Researcher: The target is a MarR family transcriptional regulator from an Actinomycetes bacterium.

Target sequence: MNVMKTQTDSVSDTDLEVAMRVGIAWRELRRGGVASNVRDVIYGVGGSAIEPGQMDALDLLVTVPSCRMSELAEYLHIDPSSATRAVQRLVKDNLVEHGAHEGDGRVVYIAASERGRRIHGEVAARRRTILLRVLSDFSEDERQQFAELFERFTTSIDTAVTETIRKRRHH

Starting binder: MTERQIERFIEERQRFRRILNRGRRNGMSPPDFRFFRLLIQLLFSFPPSPENARIAARAARRIIRSQ

In silico complex, binder last:
């Protein structure tokens, strides 16, 4: 069981079971029904549901009076044809309005509609309500402890990987 | 939340969005993409208010100009 102990020799069976519990919880969060259920609550279901990609666009468009199609594509880090299709869908759904730049018909300006701003606000509120409800199951001390332990775990992974890379290059 | 916290949340949300969309183009699986998008949308939320909207607008304009 402890064949690996010569390198990191103190890992016990109980320690491995704790690590496995973390892995199982991660799997349930990522591939169980949890993510899809949260998505359905936040974005809705059926034909009038807002797609997550539409919300990514609205996250920008509700914050500015208007922007150019090229700026939206750059902000979302997607290609121009994908941005054009996303905007066409948003206009069809009455979430976004557009028009041409005066004096240059090639420049398309887009802006969130009143309906788009309202729906964005409703979805943003649902996101926050769910986050706060989840946090309410934990004490203030437990929230702080989780953040500290997760940061330490992340740092430990990064350190171990960096040491492995250094050893390979030294050879 | 303070103005600086909201600005930081918007900046980190944008950084993660760029990472995710790059990953999607480079073969990230659809379930992984959907999960990390959901996680970003949850963790970097802030209360809607007129003041927070003005702060978000300034941050968005900086992001657009820097690209």

Modeller: All structures and outcomes here are computed, not measured.

Researcher: Does mutating the binder with Q14I, R18S, F35W and R37N cost us any binding?

Modeller: Yes, predicted binding drops. These mutations in the first two helices remove positive charge and enlarge an aromatic ring, but neither design docks convincingly, so contacts cannot explain the loss.

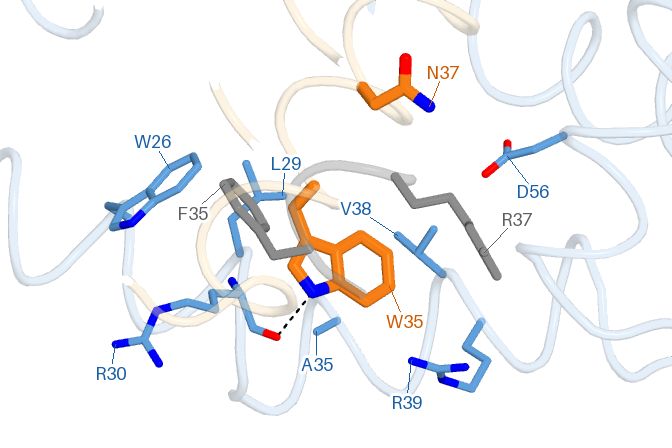
F35W and R37N near target W26, L29, R30 and D56, with old side chains gray, new ones orange and target residues blue. Throughout, dashed lines are the polar contacts of just the one model drawn; a bond that most other predictions lack is treated as absent in the text.

Researcher: What happens if we go with Q14F, F46H and A57G?

Modeller: Predicted binding gets weaker, again without a reliable placement. Glycine might loosen the third helix, but its effect is not isolated.

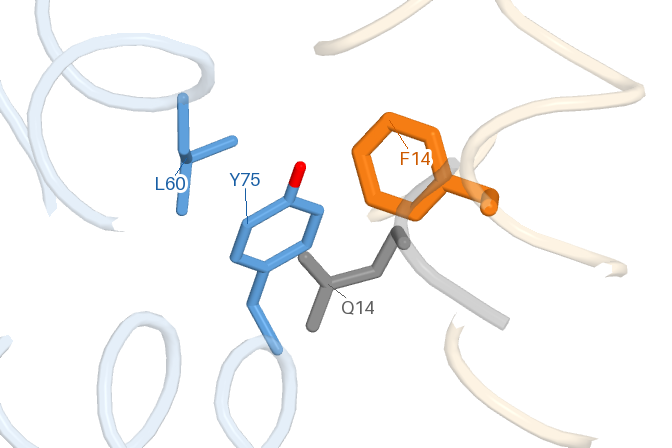
Q14F with target L60 and Y75.

Researcher: Estimate whether N21Y, R25T and A56N improve, impair or maintain binding.

Modeller: They likely impair it. Changing the first and third helices this way leaves the docking uncertain, with no contacts to interpret.

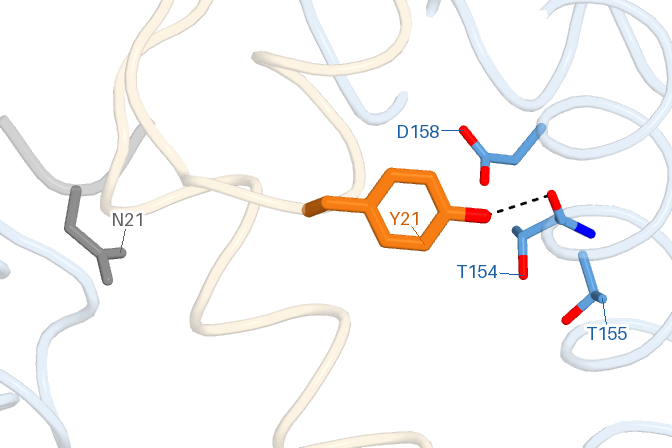
N21Y near target T154, T155 and D158, with the old binder overlaid on the new pose.

Researcher: Does I6V tend to improve or spoil binding?

Modeller: It tends to improve predicted binding, and this mutant becomes the reference. The binder now settles into a definite position. V6, in the first helix, has no lasting contact with the target, so the benefit is presumably indirect.

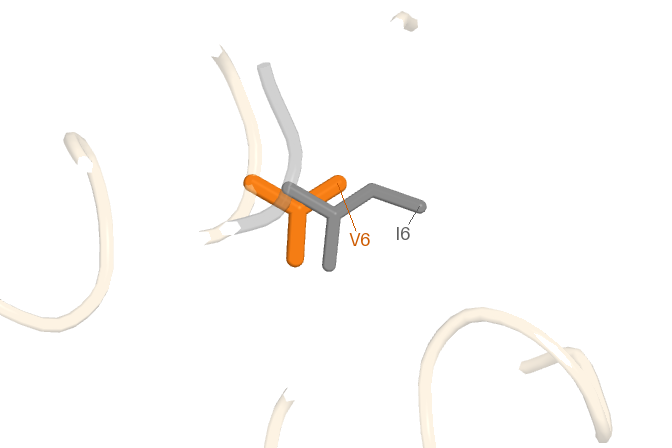
I6V, with no target residue close enough to draw.

Researcher: Do N21Q, R37Q and A60I cost us anything?

Modeller: Yes, a great deal of predicted binding, along with any clear placement. In the reference, N21 hydrogen-bonds to the target's L76 backbone, R37 lies against target P52, G53 and D56, and A60 grazes target L60, T63 and Y75. Each helix changes, so no single mutation can be blamed.

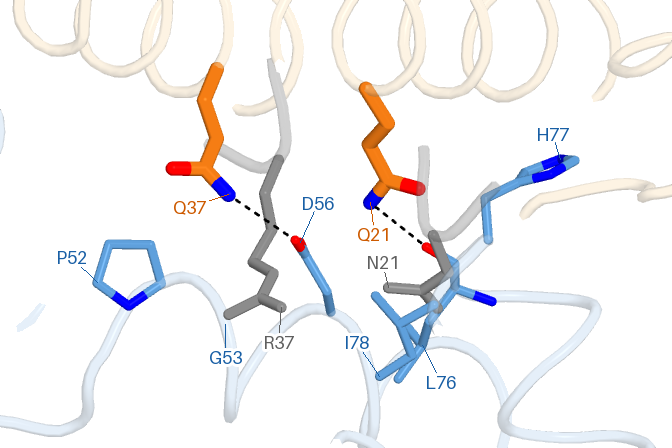
R37Q and N21Q with target P52, G53, D56, L76 and H77.

Researcher: What happens with M1A, D32Q, L38A and S45A?

Modeller: Predicted binding gets much weaker, and the docking becomes unreliable. In the second helix, D32 forms a salt bridge with target R30, and L38 rests on target A35, R39 and Y43. Removing that charge and bulk may matter more than changing M1 and S45, which only brush the target.

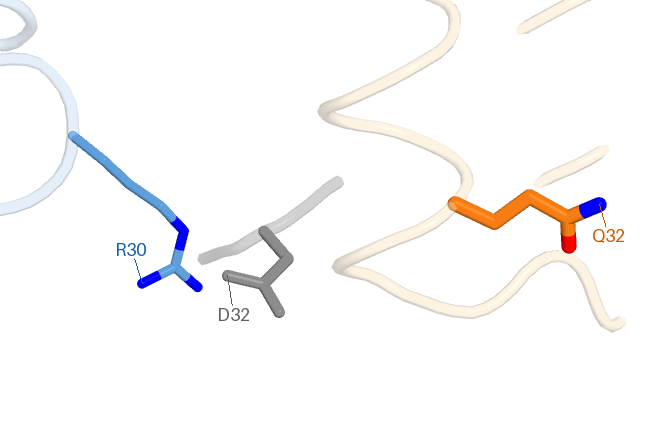
D32Q beside target R30, with the mutant overlaid on the reference pose.

Researcher: What is your estimate for Q14W, A57P, A60V and Q67R?

Modeller: They likely impair binding severely, leaving no dependable pose. The reference's Q14 hydrogen-bonds to target H77 and the Y75 backbone, A57 meets target T63, and terminal Q67 meets target E74. Tryptophan may crowd its site, and proline may distort the third helix.

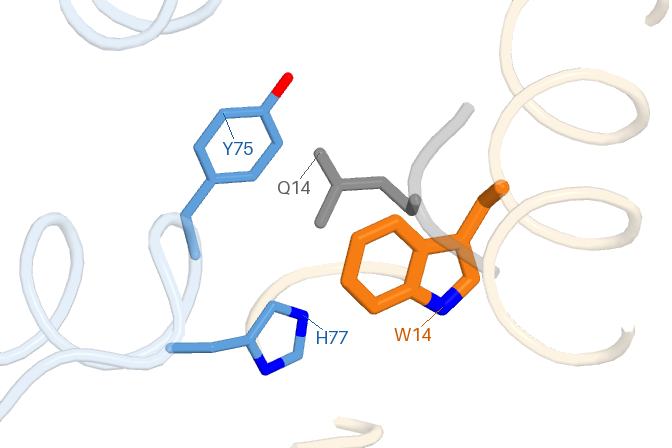
Q14W with target Y75 and H77.

Researcher: Do R4E, R34A and P48Q tend to improve or spoil binding?

Modeller: They spoil it badly in the prediction, and the placement is lost. Neither arginine steadily touches the target, while loop residue P48 sits against target A124 and A125. Altered charge or loop flexibility could contribute.

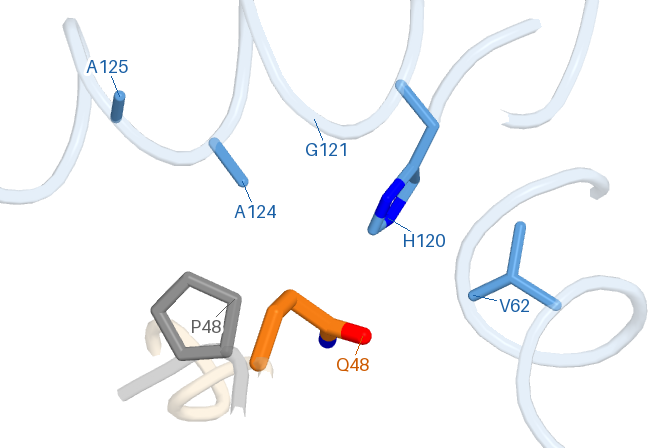
P48Q with target H120, A124 and A125.

Researcher: Does P31D alone cost us anything?

Modeller: Yes, predicted binding falls and the docking turns uncertain. P31, early in the second helix, has no persistent target contact, so the interface offers no explanation.

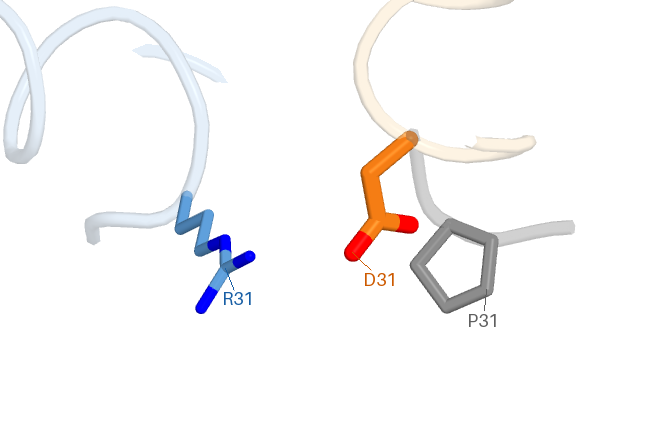
P31D with target R31.

Researcher: What happens if we combine N21Q, P48Q, A57S and A60I?

Modeller: Predicted binding improves, making this the reference. I60 rests against target L60 and Y75, which alanine only grazed, plausibly filling a hydrophobic patch. Q21 stays against target H77 but loses the backbone hydrogen bond, while Q48 and S57 touch lightly. Elsewhere, binder R17 gains a hydrogen bond to target Y75, and binder R13 no longer sits near the like-charged target R127. Apart from A57S, these mutations all appeared in losing mutants, so their company matters.

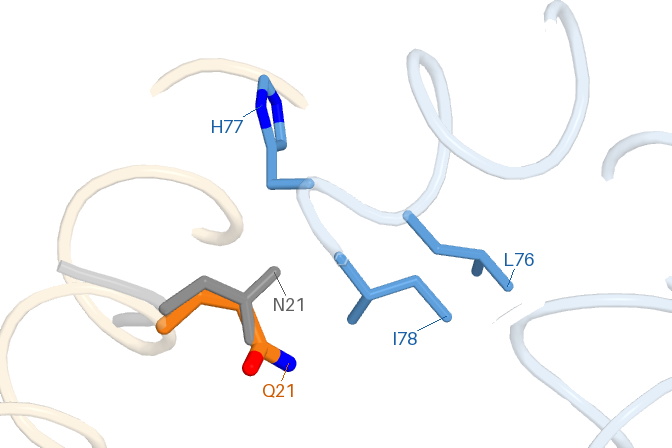
N21Q with target L76, H77 and I78.

Researcher: Estimate the effect of Q14A, P31D and F46P.

Modeller: They likely improve binding greatly, and all carry forward. Loop residue F46 only skimmed target R128, whereas P46 nestles against target D59, V62 and H120, and neighboring S45 gains a hydrogen bond to target R127. Proline may hold the loop in a fitting shape, though it is not tested alone. A14 gives up glutamine's hydrogen bond to target Y75. D31 makes no steady contact, despite being part of a gain this time.

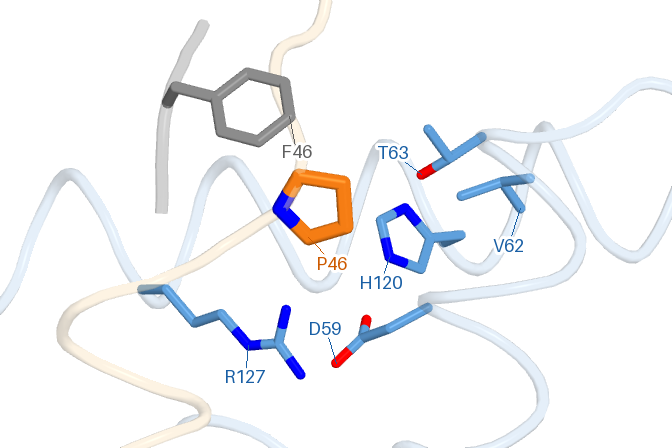
F46P with target D59, V62, H120 and R127, with the old binder overlaid on the new pose.

Researcher: Do R37L, L43A and I60L tend to help or spoil binding?

Modeller: They tend to spoil predicted binding severely, with no credible docking left. Leucine at 37 offers no polar partner for target D56. The reference's I60 fits against target L60, T63, V64 and Y75, where different branching may fit less well. Binder L43 hardly reaches target L131, but might support the fold.

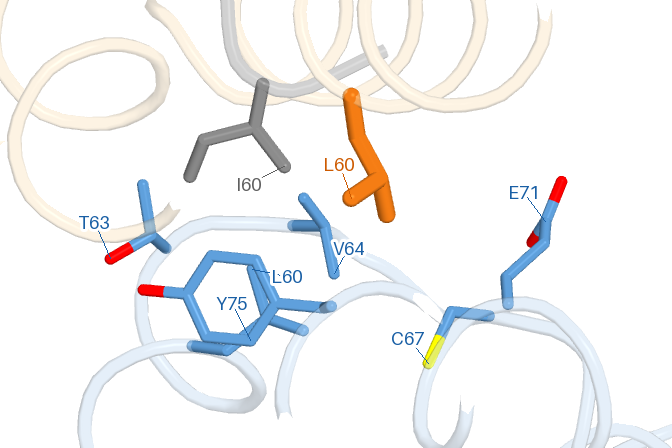
Binder I60L with target L60, T63, V64 and Y75.

Researcher: Do R17L, R37Q and A53Q cost us anything?

Modeller: No, the mutant gains predicted binding and becomes the reference. Q37 keeps arginine's contact with target P52 and now hydrogen-bonds to target D56. L17 trades a hydrogen bond to target Y75 for nonpolar contact with it, and Q53 just brushes target V62 and T63. Binder A14 also settles against target Y75, and binder L38 against target Y43 and P52. Closer packing may explain the gain, although R37Q belonged to a losing mutant earlier.

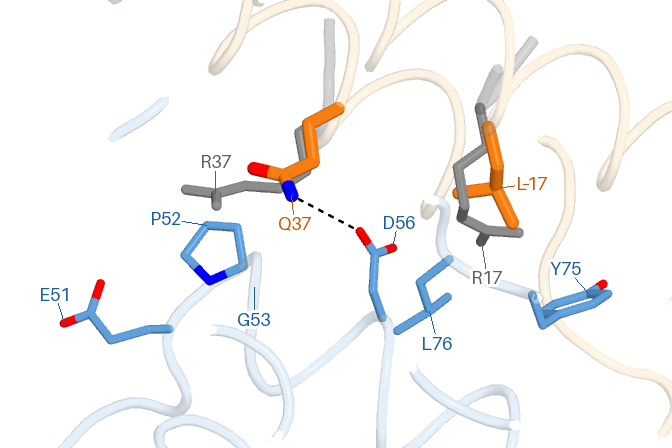
R17L and R37Q with target P52, D56, Y75 and L76.

Researcher: What happens with Q53T, I60W and I64Y?

Modeller: Predicted binding gets far weaker, without a stable placement. Q53 makes little contact, but both third-helix isoleucines already lie against target Y75, with I64 also meeting target E71. Large rings may overfill that space.

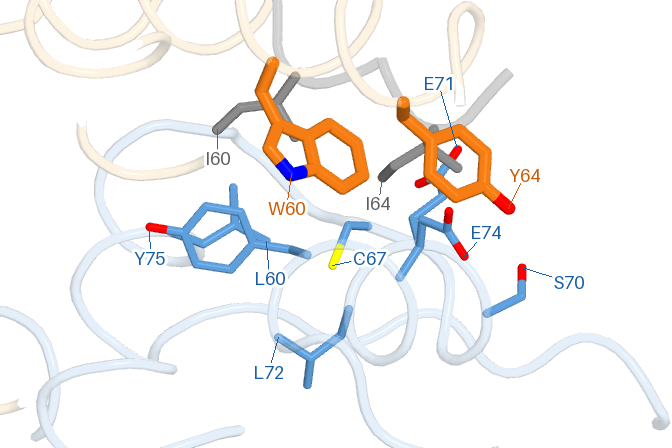
I60W and I64Y with target L60, E71 and Y75.

Researcher: Your estimate for Q37I, L42D and S57A?

Modeller: They likely impair binding sharply, and the pose becomes doubtful. Isoleucine cannot keep Q37's hydrogen bond to target D56. L42 lies along target R127, and aspartate removes that nonpolar surface despite offering an opposite charge. Alanine also trims S57, which touches target V64. Any of these could contribute.

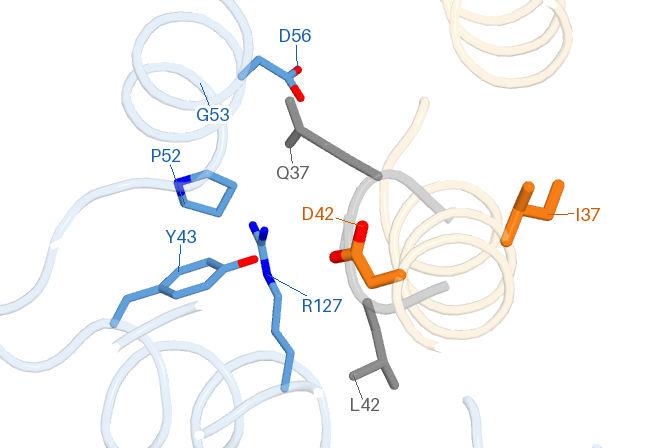
L42D and Q37I with target P52, D56 and R127, with the mutant overlaid on the reference pose.

Researcher: Does G23A tend to improve or spoil binding?

Modeller: It seems to do neither in the prediction, so the reference stays. Neither residue at this first-helix position steadily contacts the target.

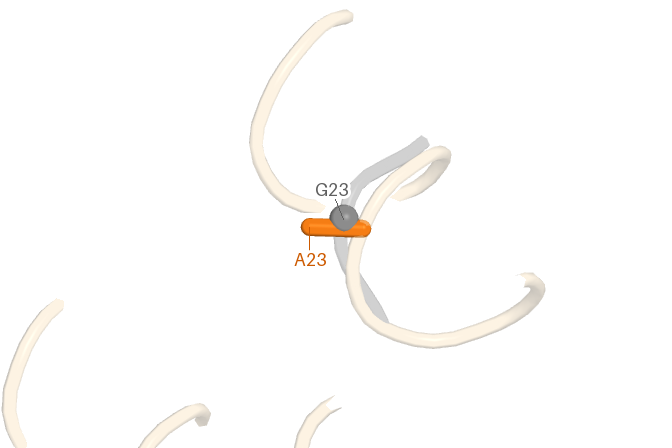
G23A, with no target residue close enough to draw.

Researcher: Which design is best overall, and what does this target want?

Modeller: The best is the reference that took up R17L, R37Q and A53Q, predicted to bind far better than the start, with a confidently modelled interface.

Its sequence: MTERQVERFIEERARFLRILQRGRRNGMSPDDFRFFQLLIQLLFSPPQSPENQRIASRAIRRIIRSQ

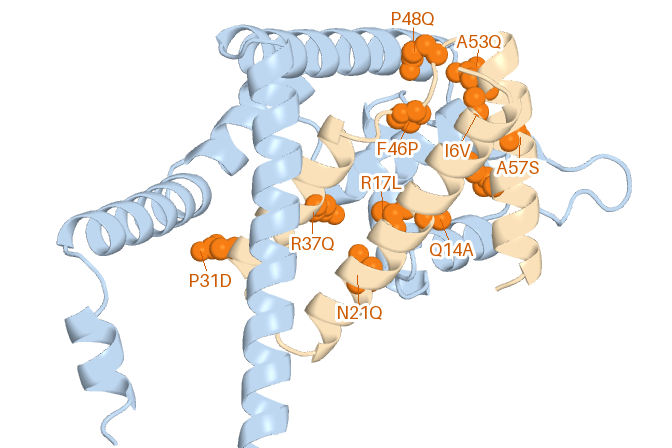
The final complex, with the target pale blue, the binder pale orange and side chains that differ from the start as orange spheres.

Modeller: The predictions favor surrounding target Y75 with modest nonpolar side chains: binder A14, L17, I60, I63 and I64. Nearby, binder R18, Q21 and R25 engage target H77.

Along the second helix, they favor acidic D32 opposite target R30, aromatic F35 and F36 against target W26, and hydrophobic L38 against target Y43 and P52. Binder Q37 and Q41 supply hydrogen bonds to target D56. Target R127 takes nonpolar contact from binder L42 and a hydrogen bond from binder S45, while compact P46 and polar Q48 in the binder's loop meet target H120.

They disfavor mutants with bulky rings at binder positions 14, 60 or 64, nonpolar residues at 37, proline at 57, or loss of D32, L38 or L42. Those warnings all come from combined mutations, and several mutations appear in both gains and losses, so each needs judging in context.